# Designing a Minibinder for a Tryptophan-Bearing Face of Ammonia Monooxygenase

One tryptophan gives this site its character. It sits in a strand of the target, a broad aromatic side chain with a greasy isoleucine nearby in sequence, and the surrounding surface mixes nonpolar residues with polar and charged ones. The target is bacterial ammonia monooxygenase, the enzyme that begins ammonia oxidation; the sequence used here may be only one of its domains.

Target sequence: MSAIGQKLRKTQGGIILWCPACHSGHEVKLGRNGWAWNNRDDSPTIIPSVYMSVGDWKCHCIVKDGRIEYLTDSTHDLRGKSVELPDWPFSGEPT

The binder is a 63-residue minibinder with helices and three strands.

Starting binder sequence: QSIVELFAKYRGYYSLLQDGNNIFIIATRLEDEEEQRELEEIVEALKEYFERRGFRVYISMSQ

Modelled complex:
């Protein structure tokens, strides 16, 4: 995946960001039928909200101005909290 | 139903992304419960395949 600054990586048709609550990436597909992105790599805003679930695990968040705002319908410990969107954690890892 | 038939059925509903030794399996969340269960079986099979080969595997199911 190609880097988009420190926080984002480019995918085929979208971008991916690191979610510290899920300990995984959230990919959003960009474009007419997908998400809008403010084109900022240092303080990204993504519209609309991002929703992910695996089994009973639910993560529902708003990415705004470089922060992740976790909505209260999330099942994890960061629900109702806001954190800075972290840098992508694997930028220095060798292949 | 065989895992090979499930891979064919769900082609286009999951993606594999690689960043070094890290594999991301990104799947679309499906509304039908049986189809969602089948897609989860595929994702688990892929996870086991890559973990057996020394990759770290991360899973996300999103809408």

The tryptophan is target residue Trp18. Every structure and every verdict on binding below was calculated by a model; none was measured in a laboratory. The starting binder has no reliably predicted placement on the target, so its contacts cannot be stated. It serves as the first reference, and each variant is compared with the best design so far.

1. The first mutation is Asn21 to Asp, in the binder loop between strands 1 and 2. It exchanges a neutral polar side chain for a negatively charged one of similar size. What Asn21 touches is unknown, since the reference has no dependable pose. The variant ranks level with the reference, which stays in place. The new pose is no clearer, so the contacts offer no explanation; the added charge simply makes no predicted difference here.

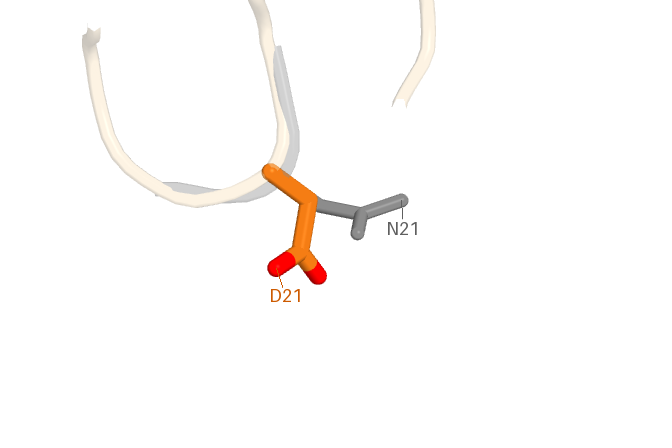
Close-up of the binder's Asn21 to Asp mutation, with the old side chain in gray and the new one in orange; no target residue is near enough to be drawn. Each close-up shows one of several predicted models, with close polar atoms joined by dashes; some don't hold up in repeat predictions, and the text doesn't count them.

2. Next comes Asn22 to Ile, at the start of binder strand 2. Asn22 is polar and Ile is purely greasy, with a branched side chain. The contacts of Asn22 in the reference cannot be read with confidence. This variant ranks worse, and Asn22 is kept. Ile22 has no trustworthy contacts either. One possible reason is the lost polarity, if this position needs a side chain that can do more than pack.

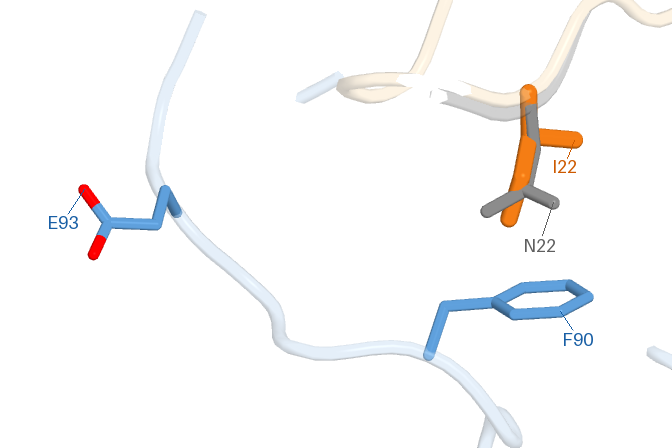
Close-up of the binder's Asn22 to Ile mutation, with target residues Phe90 and Glu93 drawn.

3. This variant carries two mutations, Phe24 to Tyr in strand 2 and Tyr58 to Phe in strand 3. Together they move a hydroxyl group from one aromatic position to the other. Neither original residue has a settled contact in the reference. The pair is predicted to diminish binding, so both original residues remain. With no reliable new pose, the effect cannot be divided between them. It may be that the hydroxyl suits position 58 better than position 24.

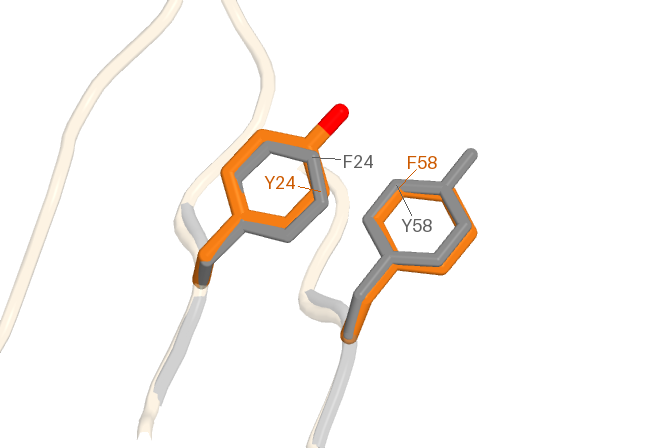
Close-up of the binder's Phe24 to Tyr and Tyr58 to Phe mutations, with the old binder laid onto the new pose; no target residue is near enough to be drawn.

4. Asp19 to Thr changes the end of binder strand 1, replacing a negative charge with a small, neutral hydroxyl side chain. The reference does not show clearly what Asp19 meets on the target. The variant ranks worse than the reference, and Asp19 stays. Thr19 gains no contact that can be trusted. The loss of negative charge is a plausible cause, though the model gives no clear partner for it at this stage.

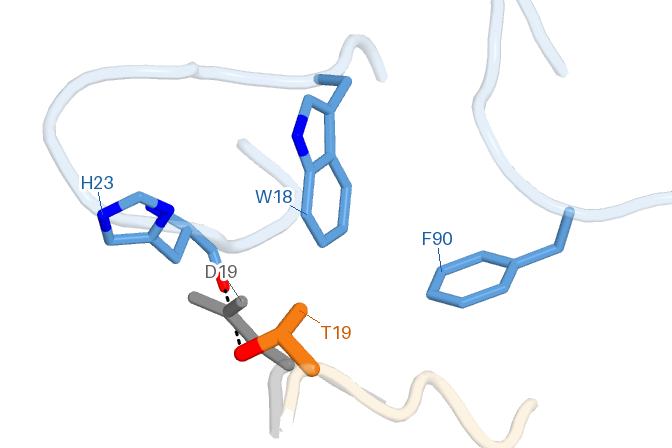
Close-up of the binder's Asp19 to Thr mutation, with the old binder laid onto the new pose and target residues Trp18, His23 and Phe90 drawn.

5. Two strand residues change at once: Ile26 to Asn in strand 2 and Ile59 to Val in strand 3. The first turns a greasy side chain polar, while the second only trims a greasy one. Both start from uncertain surroundings. Predicted binding falls, and neither mutation is carried forward. The new pose is also unreliable. Ile26 to Asn is the more drastic chemical change, but this variant cannot show which mutation is responsible.

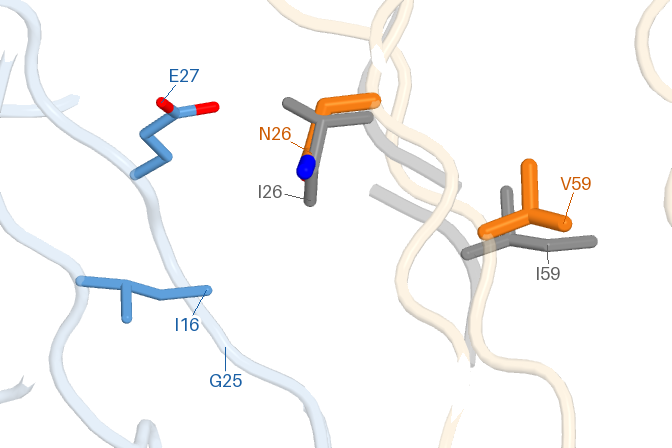
Close-up of the binder's Ile26 to Asn and Ile59 to Val mutations, with target residues Ile16, Gly25 and Glu27 drawn.

6. Here Gln18 to His, in strand 1, is paired with Gln63 to Ile, at the very end of strand 3. One mutation brings in an aromatic ring; the other trades a polar side chain for a greasy one. The contacts of both glutamines are unresolved in the reference. The result is no predicted change, and the reference keeps both. Nothing in the new pose is firm enough to explain this, and opposing effects could be hidden within the pair.

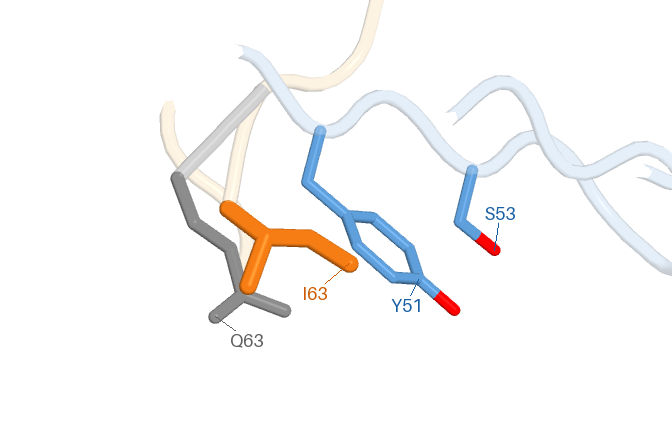
Close-up of the binder's Gln63 to Ile mutation, with target residues Tyr51 and Ser53 drawn.

7. Asp19 to Glu is combined with Asn21 to Arg. The first lengthens an acidic side chain in strand 1, and the second puts a positive charge in the neighboring loop. Neither old residue has a contact that can be relied on. The variant comes out even with the reference, which is retained. Its own pose is equally unclear. Glu19 preserves the negative charge that Thr19 removed, which may be why this version holds its rank, although Arg21 could also contribute.

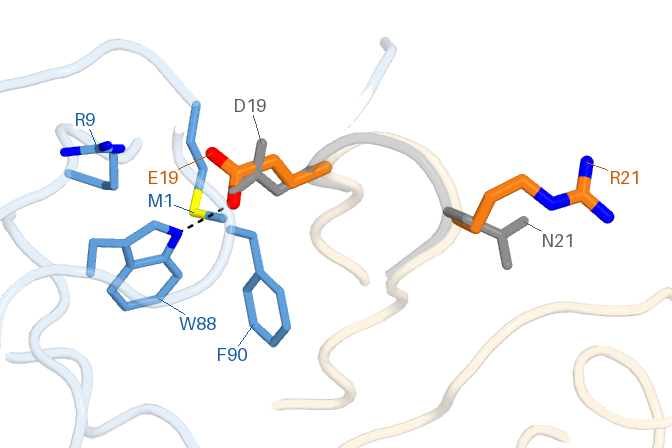
Close-up of the binder's Asp19 to Glu and Asn21 to Arg mutations, with target residues Met1, Arg9, Trp88 and Phe90 drawn.

8. Phe24 to Leu tests strand 2 with a single change. Both side chains are greasy, but Leu is smaller and has no aromatic ring. As before, the partners of Phe24 in the reference are not known with confidence. The variant is predicted to bind less well, so Phe24 remains. No dependable contacts appear for Leu24. The lost ring and reduced size are the likely reason, since the greasy character itself is preserved.

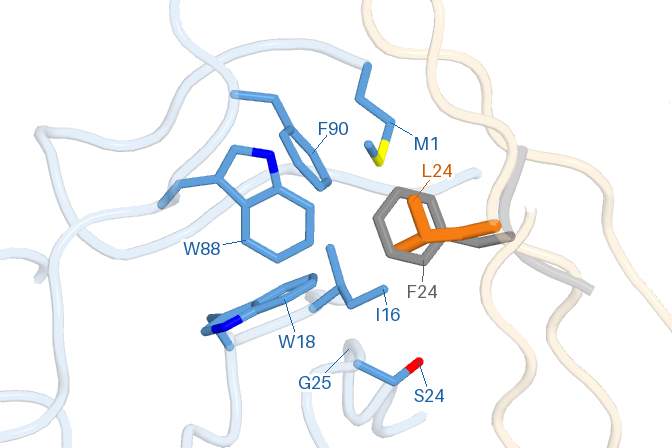
Close-up of the binder's Phe24 to Leu mutation, with target residues Met1, Ile16, Trp18, Ser24, Gly25, Trp88 and Phe90 drawn.

9. Tyr58 to His returns to strand 3, this time with one mutation alone. His is also aromatic and polar, but it is smaller than Tyr and lacks the hydroxyl. The reference gives no firm account of what Tyr58 touches. The variant ranks worse, and Tyr58 is kept. His58 has no readable contacts of its own. An aromatic ring alone is apparently not enough here; the larger size of Tyr, its hydroxyl, or both may matter.

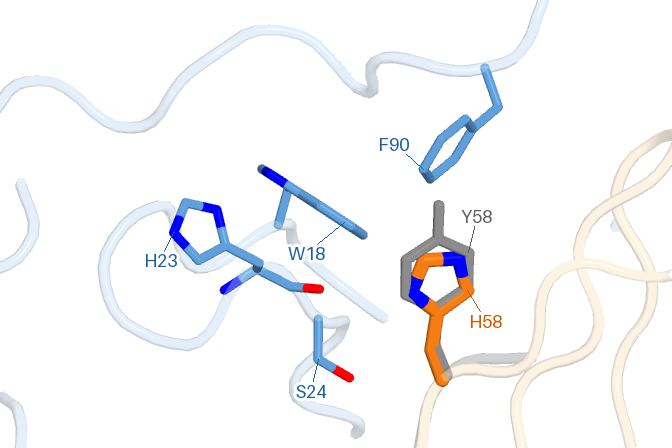
Close-up of the binder's Tyr58 to His mutation, with target residues Trp18, His23, Ser24 and Phe90 drawn.

10. The same position now receives Tyr58 to Met, which substitutes a flexible, greasy chain for the aromatic ring and its hydroxyl. The reference is unchanged, so the surroundings of Tyr58 are still uncertain. Binding is again predicted to diminish, and the mutation is not adopted. The pose of Met58 cannot be trusted in detail. Met fills space but has neither the ring nor the hydroxyl, a reasonable explanation for the lower rank.

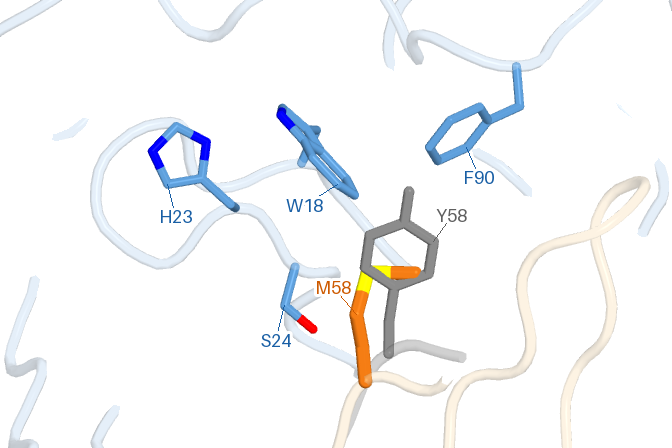
Close-up of the binder's Tyr58 to Met mutation, with target residues Trp18, His23, Ser24 and Phe90 drawn.

11. Phe24 to Arg places a long, positively charged side chain in the middle of strand 2, where the reference has a nonpolar ring. The contacts of Phe24 are still not established. This variant also ranks worse, leaving Phe24 in the reference. Arg24 shows no reliable contacts. Arg is large, so size alone does not seem to satisfy this position; its charge and lack of an aromatic ring are the probable problem.

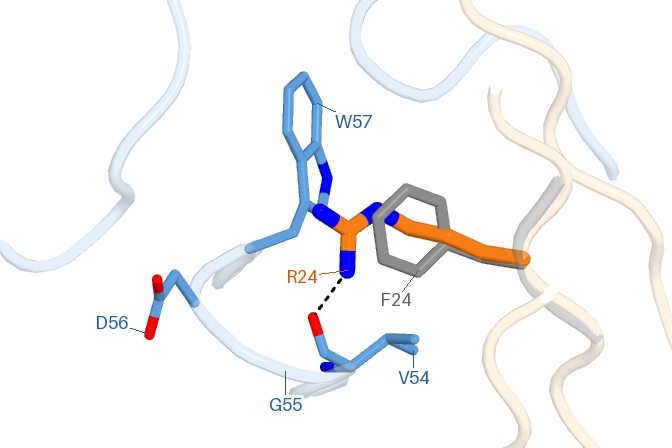
Close-up of the binder's Phe24 to Arg mutation, with the old binder laid onto the new pose and target residues Val54, Gly55, Asp56 and Trp57 drawn.

12. Gln18 to Arg in strand 1 is joined by Ser62 to Ile near the end of strand 3. The first adds positive charge, and the second replaces a small polar side chain with a larger greasy one. Neither original residue has known partners. The pair is predicted to boost binding and becomes the new reference, carrying both mutations. Contacts can now be read: Ile62 packs against the target's His26, Trp35, Val50 and Met52, while Arg18 only grazes Met1. Greasy contact by Ile62 is the likelier source of the gain, but the mutations were not separated.

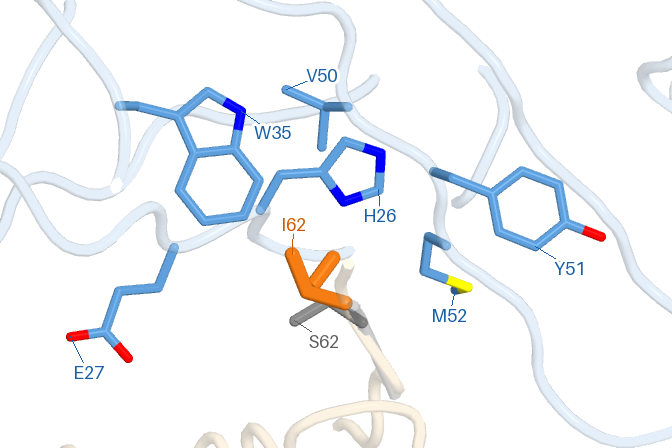
Close-up of the binder's Ser62 to Ile mutation, with target residues His26, Glu27, Trp35, Val50, Tyr51 and Met52 drawn.

13. Met61 to Val alters the residue beside Ile62 in strand 3. In the reference, Met61 makes a backbone-to-backbone hydrogen bond with the target's Ser53, and its side chain also rests against that serine. The shorter Val ranks better, so it joins the reference. Val61 keeps the backbone hydrogen bond but loses the side-chain contact. The listed contacts therefore do not explain the predicted gain; the smaller side chain may simply fit this spot better.

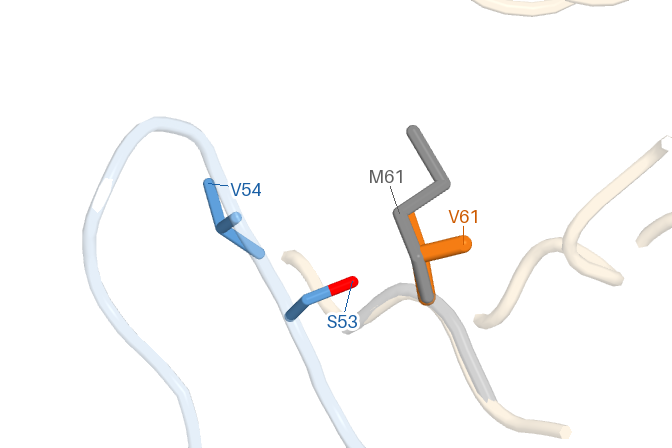
Close-up of the binder's Met61 to Val mutation, with target residues Ser53 and Val54 drawn.

14. Asn22 to His revisits the start of strand 2, bringing in a ring that is still polar. In the current reference, Asn22 packs against the target's Phe90. The variant ranks far better, and His22 is carried forward. His22 still packs against Phe90. Elsewhere, the binder's Ile59 gains contact with Val54 while Tyr58 loses its contact with Phe90. An aromatic side chain facing Phe90 is a plausible reason for the large predicted gain, and unlike Ile, His retains some polarity.

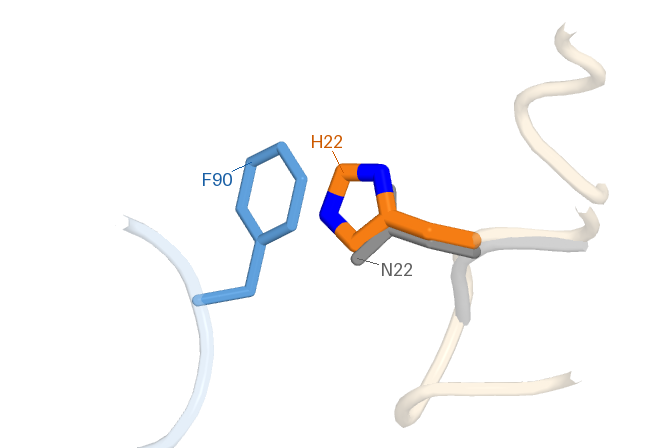
Close-up of the binder's Asn22 to His mutation, with target residue Phe90 drawn.

15. Tyr58 to Met is tried again, now in a reference with four mutations: Arg18, His22, Val61 and Ile62. Here Tyr58 packs against the target's Trp18 and Ser24. The variant ranks far worse, and Tyr58 stays. No reliable pose remains from which to read the contacts of Met58. Losing an aromatic, partly polar side chain beside Trp18 and Ser24 probably accounts for much of the predicted drop.

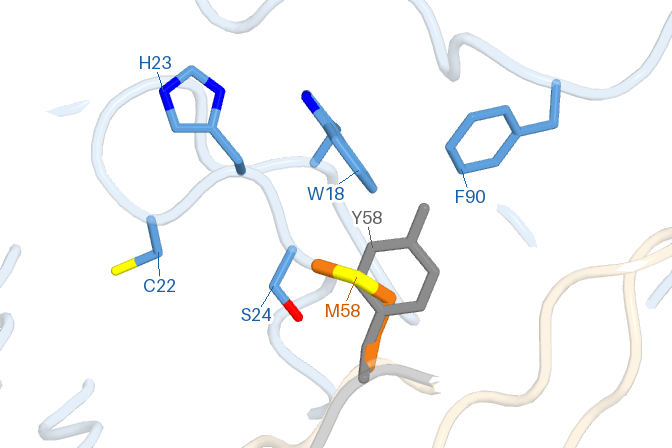
Close-up of the binder's Tyr58 to Met mutation, with the variant laid onto the earlier design's pose and target residues Trp18, Cys22, His23, Ser24 and Phe90 drawn.

16. Phe24 to Glu is paired with Gln63 to Lys. In the reference, Phe24 packs against the target's Met1, Ile16, Trp18, Gly25 and Trp88. Gln63 packs against Tyr51 and makes a backbone-to-backbone hydrogen bond with it. The double variant is predicted to diminish binding greatly, and neither mutation is kept. Its pose is too uncertain to show new contacts. A negative charge is a poor match for the mostly nonpolar surroundings of Phe24, but Lys63 may share the blame.

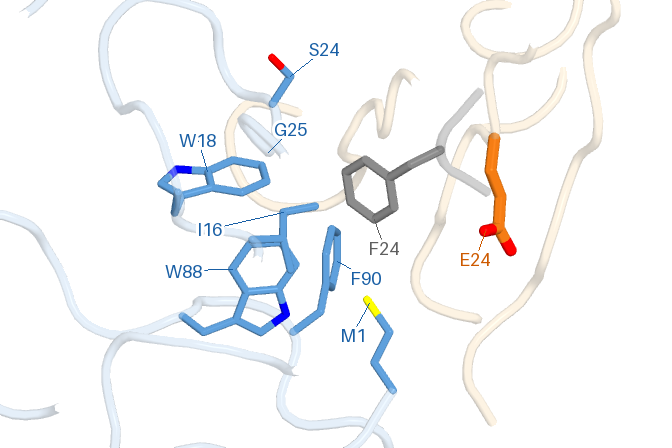
Close-up of the binder's Phe24 to Glu mutation, with target residues Met1, Ile16, Trp18, Ser24, Gly25, Trp88 and Phe90 drawn.

17. Phe7 to Tyr, in the first helix, comes with Val61 to Met, which restores the earlier side chain in strand 3. Phe7 has no lasting contact with the target, while Val61 makes its backbone hydrogen bond with Ser53. The variant ranks far worse, so the reference is unchanged. Tyr7 still has no lasting target contact, Met61 keeps the hydrogen bond, and the binder's Leu17 gains contact with Glu27. These contacts do not explain so large a predicted loss, and the two mutations cannot be told apart.

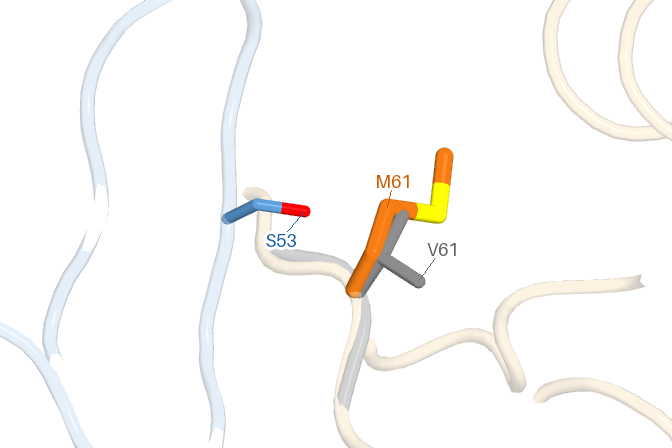
Close-up of the binder's Val61 to Met mutation, with target residue Ser53 drawn.

The best design overall is the reference that emerged from the Asn22 to His variant. It carries Gln18 to Arg, Asn22 to His, Met61 to Val and Ser62 to Ile, and it ranks far better than the starting binder, with a confidently predicted interface.

Best binder sequence: QSIVELFAKYRGYYSLLRDGNHIFIIATRLEDEEEQRELEEIVEALKEYFERRGFRVYISVIQ

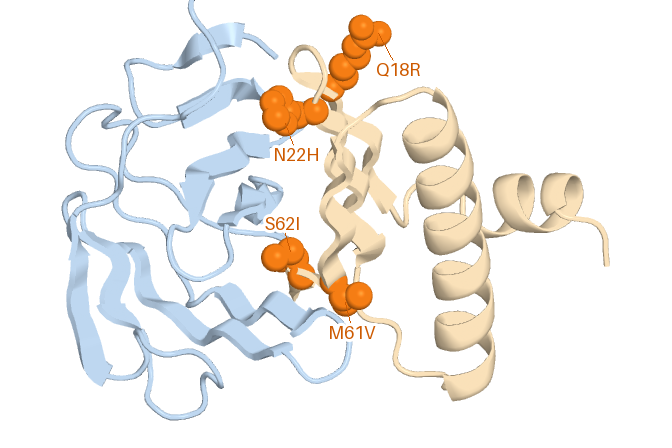
The whole complex, with the target in pale blue, the binder in pale orange, and the side chains that differ from the start shown as orange spheres.

What does this target want from a binder? The predictions favor a large aromatic side chain at the center of strand 2. Phe24 meets Met1, Ile16, Trp18, Gly25 and Trp88 of the target, and Leu and Arg each rank worse there. Tyr and Glu also appear in losing variants, but each came with a second mutation. Position 58 favors Tyr, next to Trp18 and Ser24: His and Met fall short, and Phe does so in a paired variant.

At position 22, the predictions favor a polar aromatic residue, His, against Phe90, and advise against Ile. Position 62 appears to want a greasy side chain such as Ile among His26, Trp35, Val50 and Met52, though its gain arrived together with Arg18. Position 61 favors Val over Met in the one direct comparison, while its backbone bonds with Ser53 in either case.

Position 19 seems to need a negative charge. Asp19 hydrogen-bonds with Trp88 in the best design, Thr ranks worse, and Glu holds level alongside a loop mutation. Ile26, which packs against Glu27, is best left greasy, with the caution that its only test was shared with Ile59. Loop position 21 looks tolerant, so it is a less promising place to seek gains. Above all, the predictions advise against putting charge at position 24 or giving up the tyrosine beside Trp18.